The target was the tail fiber assembly protein from Escherichia coli.

Target sequence: MQKYIFSADKNAFFPVELKIAYQESGEWPDDGIEIDDTVAAEFMKEAPEGKYRGVIDGMPAWIDIPPPTHEEQIAAAMRNKLLQP

Starting minibinder sequence: SSILEEIISLLSPDTALEISPTLIDILADLEEEGDDSEAAEAIMRDLRRIIAALTPYLNREATDPERQRQ

The two are predicted to dock like this:
């Protein structure tokens, strides 16, 4: 008994037991696939350090966050200083 | 919805993940029993609201690499 479907397009899980409520609001995904409960539990938990959940071959996957470039680090530091009161 | 949101805000996202599958199982069992009483319907309605409120915790944050860096 699968508890969730996964929508690759939305990169999100939806509880199967609430399907009718989601359909009534127009939010049930067209591309949802049933997913093994163990796989769903793995990819719904907080992402491992340095990773985010993405989609590979229509399935959830942990993907490495690229480190920020030196330019991006400088821009973020400048932005933080400009937003300080 | 506001009192439900207040109760859920006391849970960590890890706790929300741990209890959500169990709540889904309980709801499915109650629906299978087919009890049409007013009390049973109220319990099932509240469970649906709780599960629906927990779902955003399960879908947010992990998909945004900017947030993972911060």
């Amino acid at each position: 008994m699968q508890k969730y479907i996964f929508s690759a397009d939305k990169n999100a899980f939806f509880p199967v037991e609430l399907k009718i409520a989601y359909q009534e609001s127009g939010e049930w995904p067209d591309d949802g696939i049933e997913i093994d409960d163990t796989v769903a539990a793995e990819f719904m938990k907080e992402a491992p350090e340095g990773k985010y959940r993405g989609v590979i071959d229509g399935m959830p996957a942990w993907i490495d966050i690229p480190p920020p470039t030196h330019e991006e680090q400088i821009a973020a530091a400048m932005r933080n200083k400009l937003l300080q009161p | 919805s506001s009192i439900l949101e207040e109760i859920i805000s006391l849970l960590s996202p890890d706790t929300a993940l741990e209890i959500s599958p169990t709540l889904i199982d309980i709801l499915a069992d109650l629906e299978e029993e087919g009890d049409d009483s007013e009390a049973a319907e109220a319990i099932m309605r509240d469970l649906r609201r709780i599960i629906a409120a927990l779902t955003p915790y399960l879908n947010r944050e992990a998909t945004d690499p900017e947030r993972q860096r911060q």

All structures and binding changes here reflect a model's predictions for each variant, not measurements.

## Candidate 1: A28L

A28L, in the binder's second helix, ranked worse than the starting design. Neither version could be placed reliably on the target, so contacts could not explain the drop. The starting design was kept.

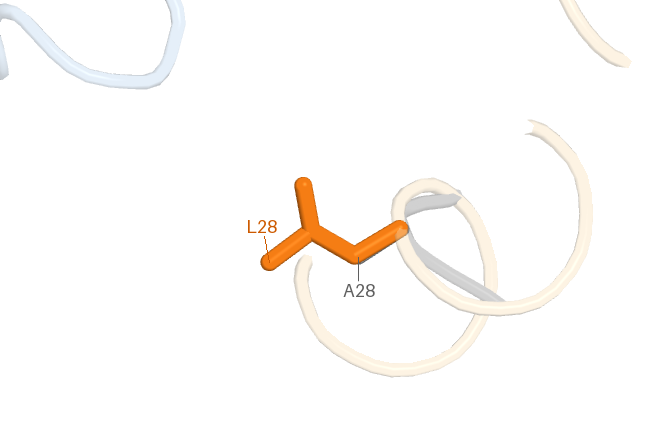
A28L, with the old binder laid onto the new pose, the old side chain gray and the new one orange; target residues, blue in other close-ups, are too distant to appear. Each close-up shows one of several predicted models, with close polar atoms joined by dashes; a bond that most other predictions lack is treated as absent in the text.

## Candidate 2: A52H

A52H, in the third helix, was predicted to be advantageous. The binder now had a well-defined position, with its His52 against target Leu18 and Tyr22. The imidazole ring probably reached a hydrophobic and aromatic surface that alanine was too short to cover. This became the best design so far, and His52 was carried forward.

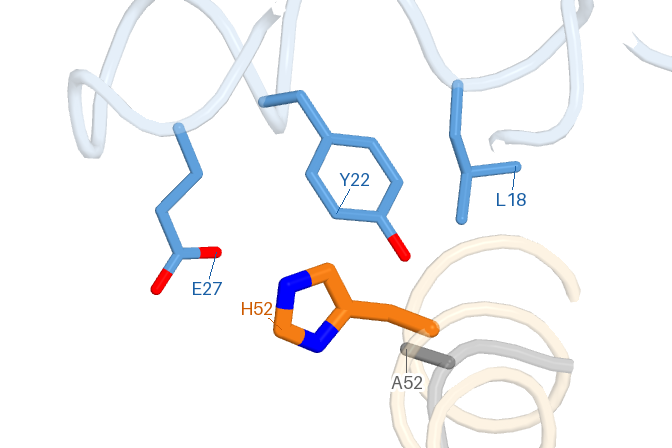
A52H with target Leu18, Tyr22 and Glu27.

## Candidate 3: I51M

The neighbouring replacement I51M ranked about the same as the best design so far and was not kept. Methionine lay against target Pro15 and Leu18, as isoleucine had, suggesting that either aliphatic chain suited this patch. Binder Ser20 gained a hydrogen bond to target Tyr4, and binder Glu61 met target Glu46, without evident benefit.

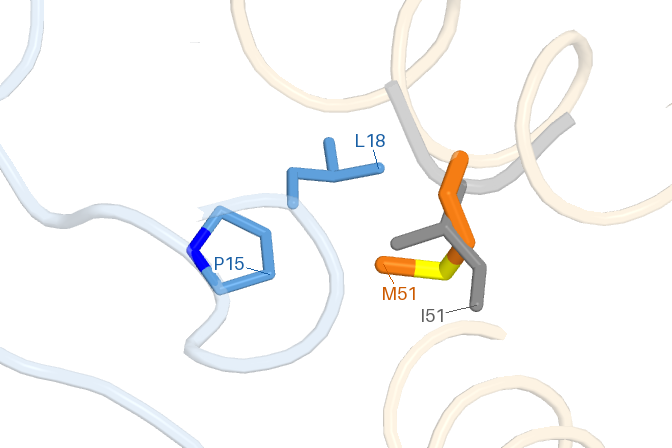
I51M beside target Pro15 and Leu18.

## Candidate 4: L17M

In the second helix, L17M was predicted to be damaging. Binder Leu17 had rested on target Met44 and Lys45, whereas the variant had no dependable placement. Leucine's compact, branched shape may have fitted there better than a flexible chain.

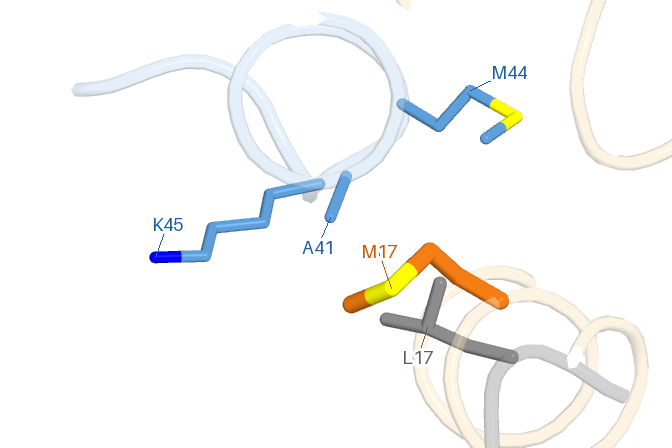
L17M with target Ala41, Met44 and Lys45.

## Candidate 5: L27T

L27T, further along the second helix, ranked far worse. Binder Leu27 had leaned on target Glu17, presumably along the nonpolar part of that side chain. With the shorter, polar, beta-branched threonine, the binding arrangement became uncertain, possibly through poorer packing or a less stable helix.

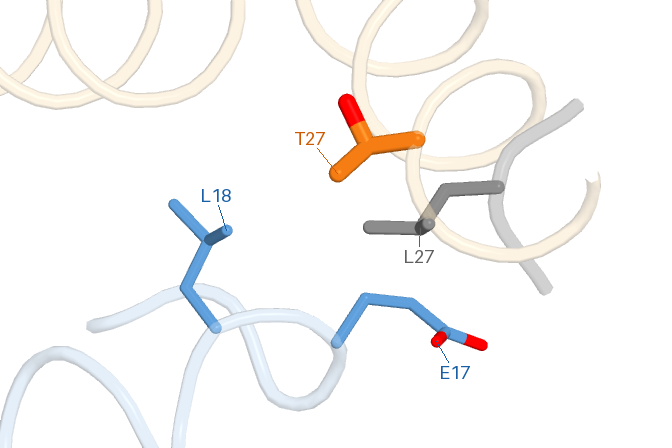
L27T near target Glu17 and Leu18.

## Candidate 6: I24L

With I24L in the second helix, the design ranked worse. Leucine retained isoleucine's contacts with target Lys3 and Tyr4 and also reached Pro15 and Glu17, while binder Thr55 gained a hydrogen bond to target Tyr22. These added contacts did not explain the decline.

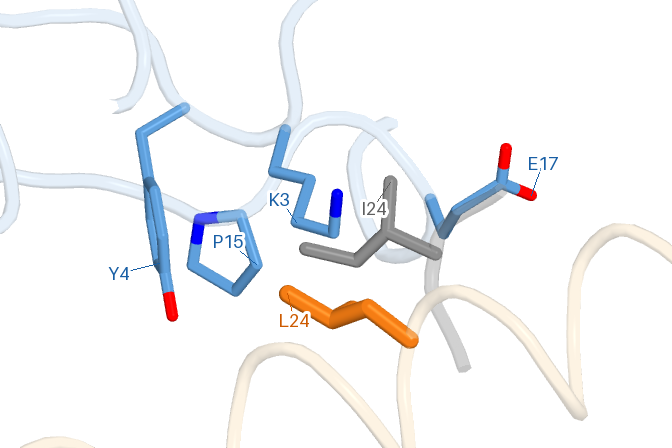
I24L among target Lys3, Tyr4, Pro15 and Glu17.

## Candidate 7: R67I

R67I, in the fourth helix, was predicted to be tolerated, with little change in rank. Neither arginine nor isoleucine held a consistent contact with the target, which probably explained why losing the charge mattered little. Binder Arg67 was retained.

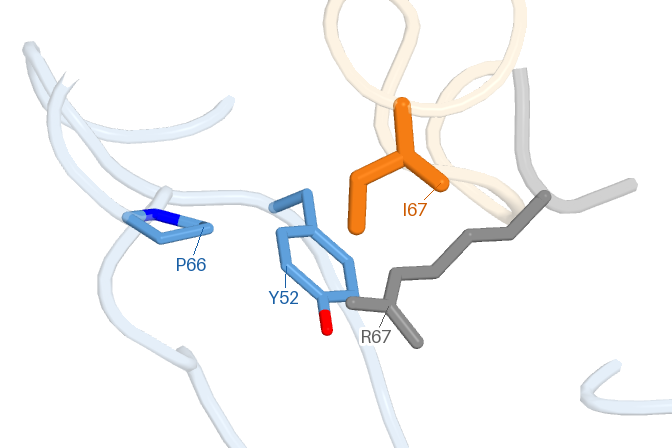
R67I with target Tyr52 and Pro66, the old binder overlaid on the new pose.

## Candidate 8: I24V

The second-helix replacement I24V ranked far worse. Binder Ile24 had sat against target Lys3 and Tyr4, but the valine variant could not be positioned with confidence. Valine is one carbon smaller, and leucine had also fallen short, so both isoleucine's size and its branching seemed to matter.

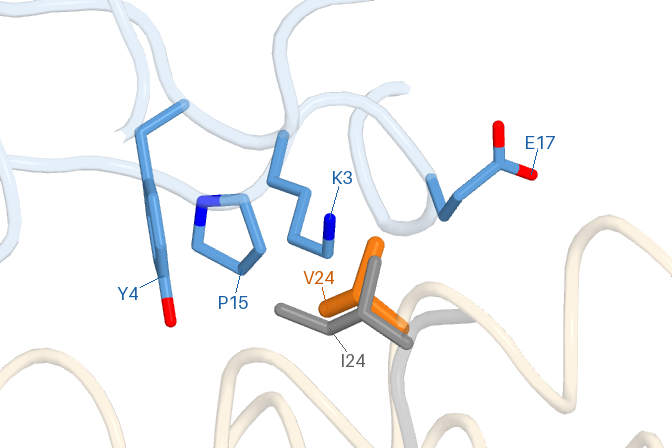
I24V overlaid on the earlier design's pose, with target Lys3, Tyr4, Pro15 and Glu17.

## Candidate 9: L58A

L58A, in the third helix, was predicted to be damaging. Leucine had spanned target Tyr4 and Met44; alanine kept Met44, lost Tyr4 and formed a backbone hydrogen bond to target Arg53. Binder Ala62 and Thr63 also engaged that arginine, and binder His52 hydrogen-bonded to target Tyr22. These gains apparently did not make up for the lost hydrophobic bulk.

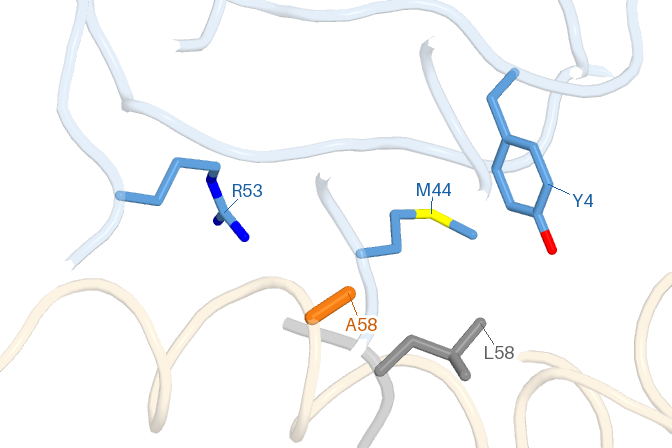
L58A with target Tyr4, Met44 and Arg53.

## Candidate 10: I51Y

I51Y, in the third helix, ranked far worse. Isoleucine's packing against target Pro15 and Leu18 gave way to an uncertain complex. Since methionine had been tolerated, the likely problem was tyrosine's rigid, bulky ring or its polar hydroxyl.

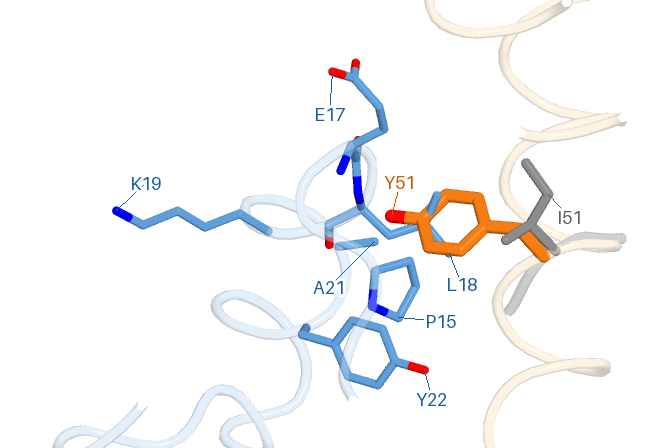
I51Y overlaid on the earlier design's pose, with target residues including Pro15, Leu18 and Tyr22.

## Candidate 11: R48W

The third-helix replacement R48W was predicted to be severely damaging. Binder Arg48 had lain against target Leu18, and no reliable arrangement emerged with tryptophan. Arginine can offer a slender hydrocarbon stem while leaving its charge in water, which a broad indole ring probably could not imitate.

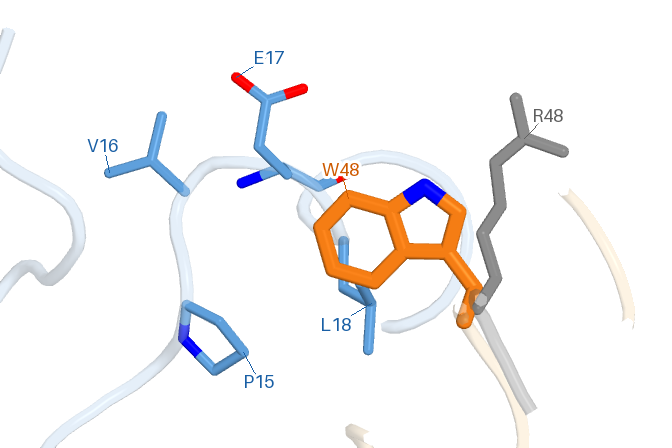
R48W overlaid on the earlier design's pose, with target Pro15, Val16, Glu17 and Leu18.

## Candidate 12: T55Y

The design ranked far worse with T55Y, also in the third helix. Threonine had nestled against target Pro15, while tyrosine left the binder's placement in doubt. There may have been too little room for a large ring.

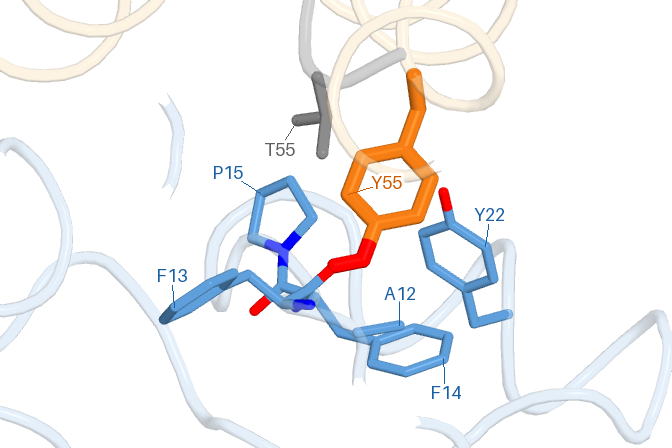
T55Y with target Ala12, Phe13, Phe14, Pro15 and Tyr22.

## Candidate 13: L17W

L17W, in the second helix, ranked worse. Tryptophan touched target Met44 and Lys45 as leucine had, and hydrogen bonds appeared from binder Ser20 to target Tyr4 and from the binder's Leu58 backbone to target Arg53. The contacts did not account for the loss, though together with L17M it suggested a preference for leucine's shape.

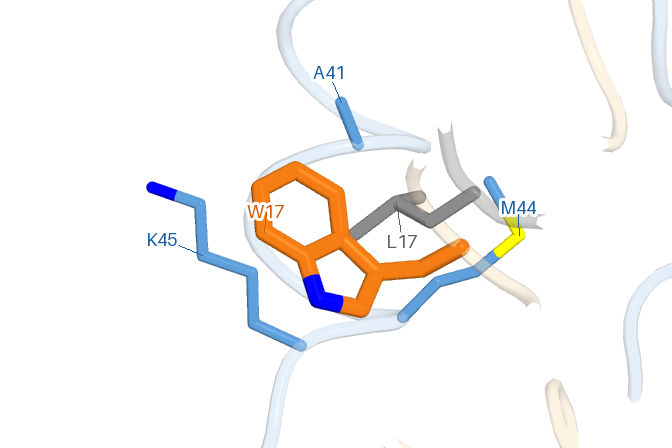
L17W beside target Ala41, Met44 and Lys45.

## Candidate 14: L27V

L27V, in the second helix, was predicted to be damaging. Valine preserved the contact with target Glu17, which also gained a salt bridge to binder Arg48. The setback was smaller than with the similarly shaped threonine, suggesting that nonpolar character helped but was not enough.

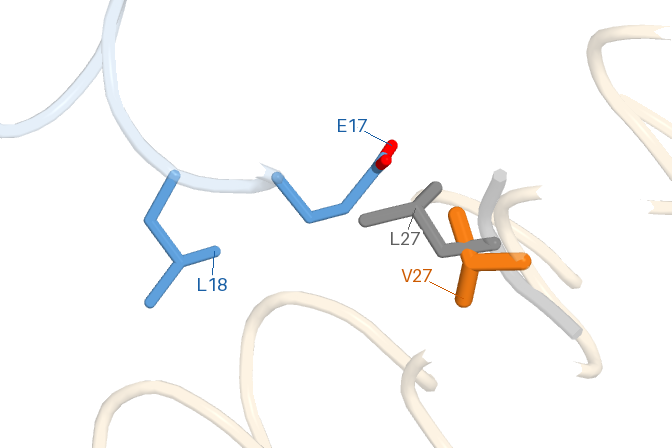
L27V with target Glu17 and Leu18.

## Candidate 15: L27I

At the same position, L27I ranked worse. Isoleucine still met target Glu17, and the salt bridge from binder Arg48 appeared again, but binder His52 lost its packing against target Tyr22. Threonine, valine and isoleucine all branch at the beta carbon, which may have suited this helical site less well than leucine's more distant branch.

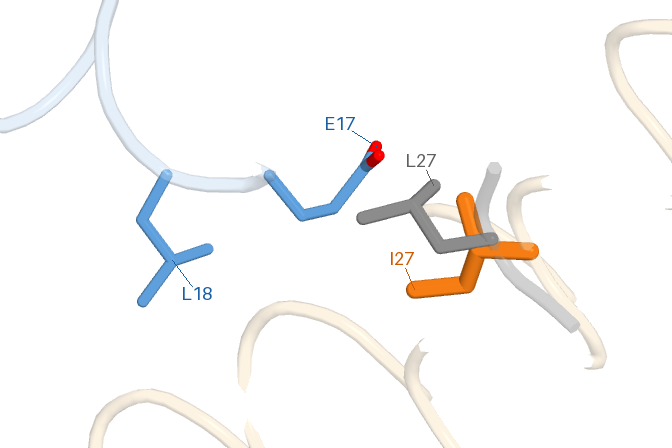
L27I beside target Glu17 and Leu18.

## Candidate 16: R67M

R67M, in the fourth helix, left the ranking essentially unchanged and was not adopted. Like arginine and isoleucine, methionine made no lasting contact with the target, consistent with a position that contributed little to the interface.

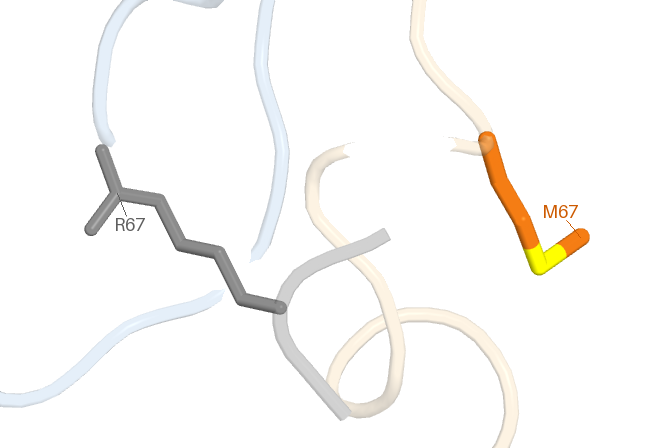
R67M with the old binder overlaid on the new pose and no target residue near enough to draw.

## Candidate 17: P21F

P21F, in the second helix, ranked far better. Proline had touched only target Lys3, whereas phenylalanine reached Lys3, Tyr4, Asp37 and Ala41. Binder Pro13 also came against target Glu46, and binder Ser20 hydrogen-bonded to target Tyr4. The ring probably filled open space at the interface, and removing proline may also have steadied the helix. Phe21 joined His52 in the best design so far.

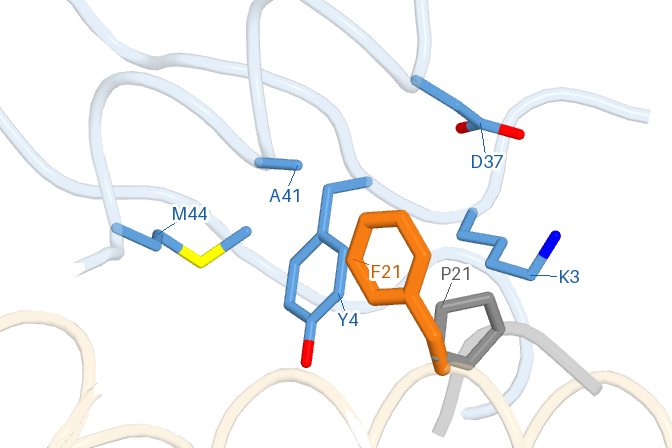
P21F among target Lys3, Tyr4, Asp37, Ala41 and Met44.

## Candidate 18: E61D

E61D, in the third helix, was predicted to be severely damaging. Glutamate had only grazed target Tyr52 and Arg53, and aspartate brushed these along with Glu46 and Ala47. Elsewhere, binder Pro13, Leu17 and Ser20 lost their respective contacts with target Glu46, Ala41 and Tyr4, and binder Asp14 approached the like-charged target Glu46.

New contacts from binder Ile24 to target Pro15 and from binder Thr55 to target Tyr22 evidently did not compensate. The shorter side chain may have shifted the wider interface, and binder Glu61 was retained.

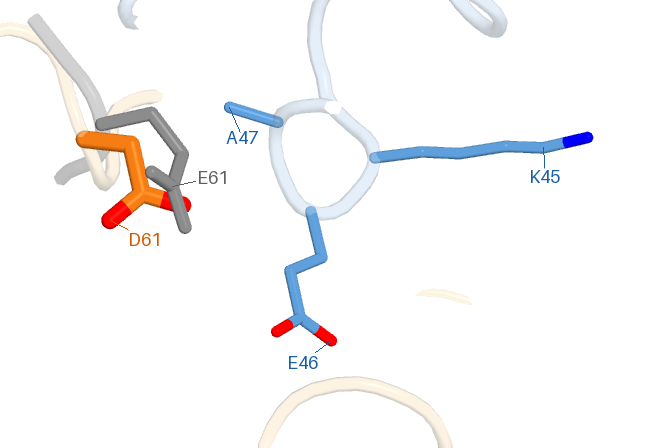
E61D with target Lys45, Glu46 and Ala47.

## The resulting design

The best design overall carried P21F/A52H. It ranked far better than the start and had a confidently predicted interface.

Final sequence: SSILEEIISLLSPDTALEISFTLIDILADLEEEGDDSEAAEAIMRDLRRIIHALTPYLNREATDPERQRQ

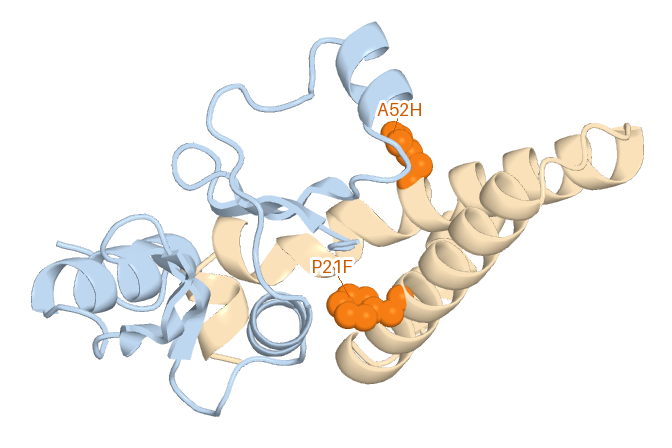
The final complex, with the target pale blue, the binder pale orange and the P21F/A52H side chains as orange spheres.

## What the predictions favored

The predictions favored rings at two binder positions: phenylalanine at 21, spanning target Lys3, Tyr4, Asp37 and Ala41, and histidine at 52, against target Leu18 and Tyr22. Around them, they preferred the binder's existing aliphatic shapes: Leu17 and Leu58 at target Met44, Ile24 at target Lys3 and Tyr4, and Leu27 at target Glu17. The target's Pro15 and Leu18 patch suited isoleucine or methionine at binder position 51, compact threonine at 55 and flexible arginine at 48.

Polar contacts completed the modelled interface, though none was tested directly. They included hydrogen bonds from binder Ser20 to target Tyr4 and from binder Asn59 to the target's Phe13 backbone, and a salt bridge between binder Asp25 and target Lys3. Binder position 67 tolerated both replacements, while 61 strongly favored glutamate over aspartate despite its faint contacts.

In the binder, the predictions disfavored large aromatics at 17, 48, 51 and 55, smaller side chains at 24 and 58, and beta branching at 27. Even the conservative L17M and I24L ranked worse, and extra contacts alone were a poor guide to predicted binding.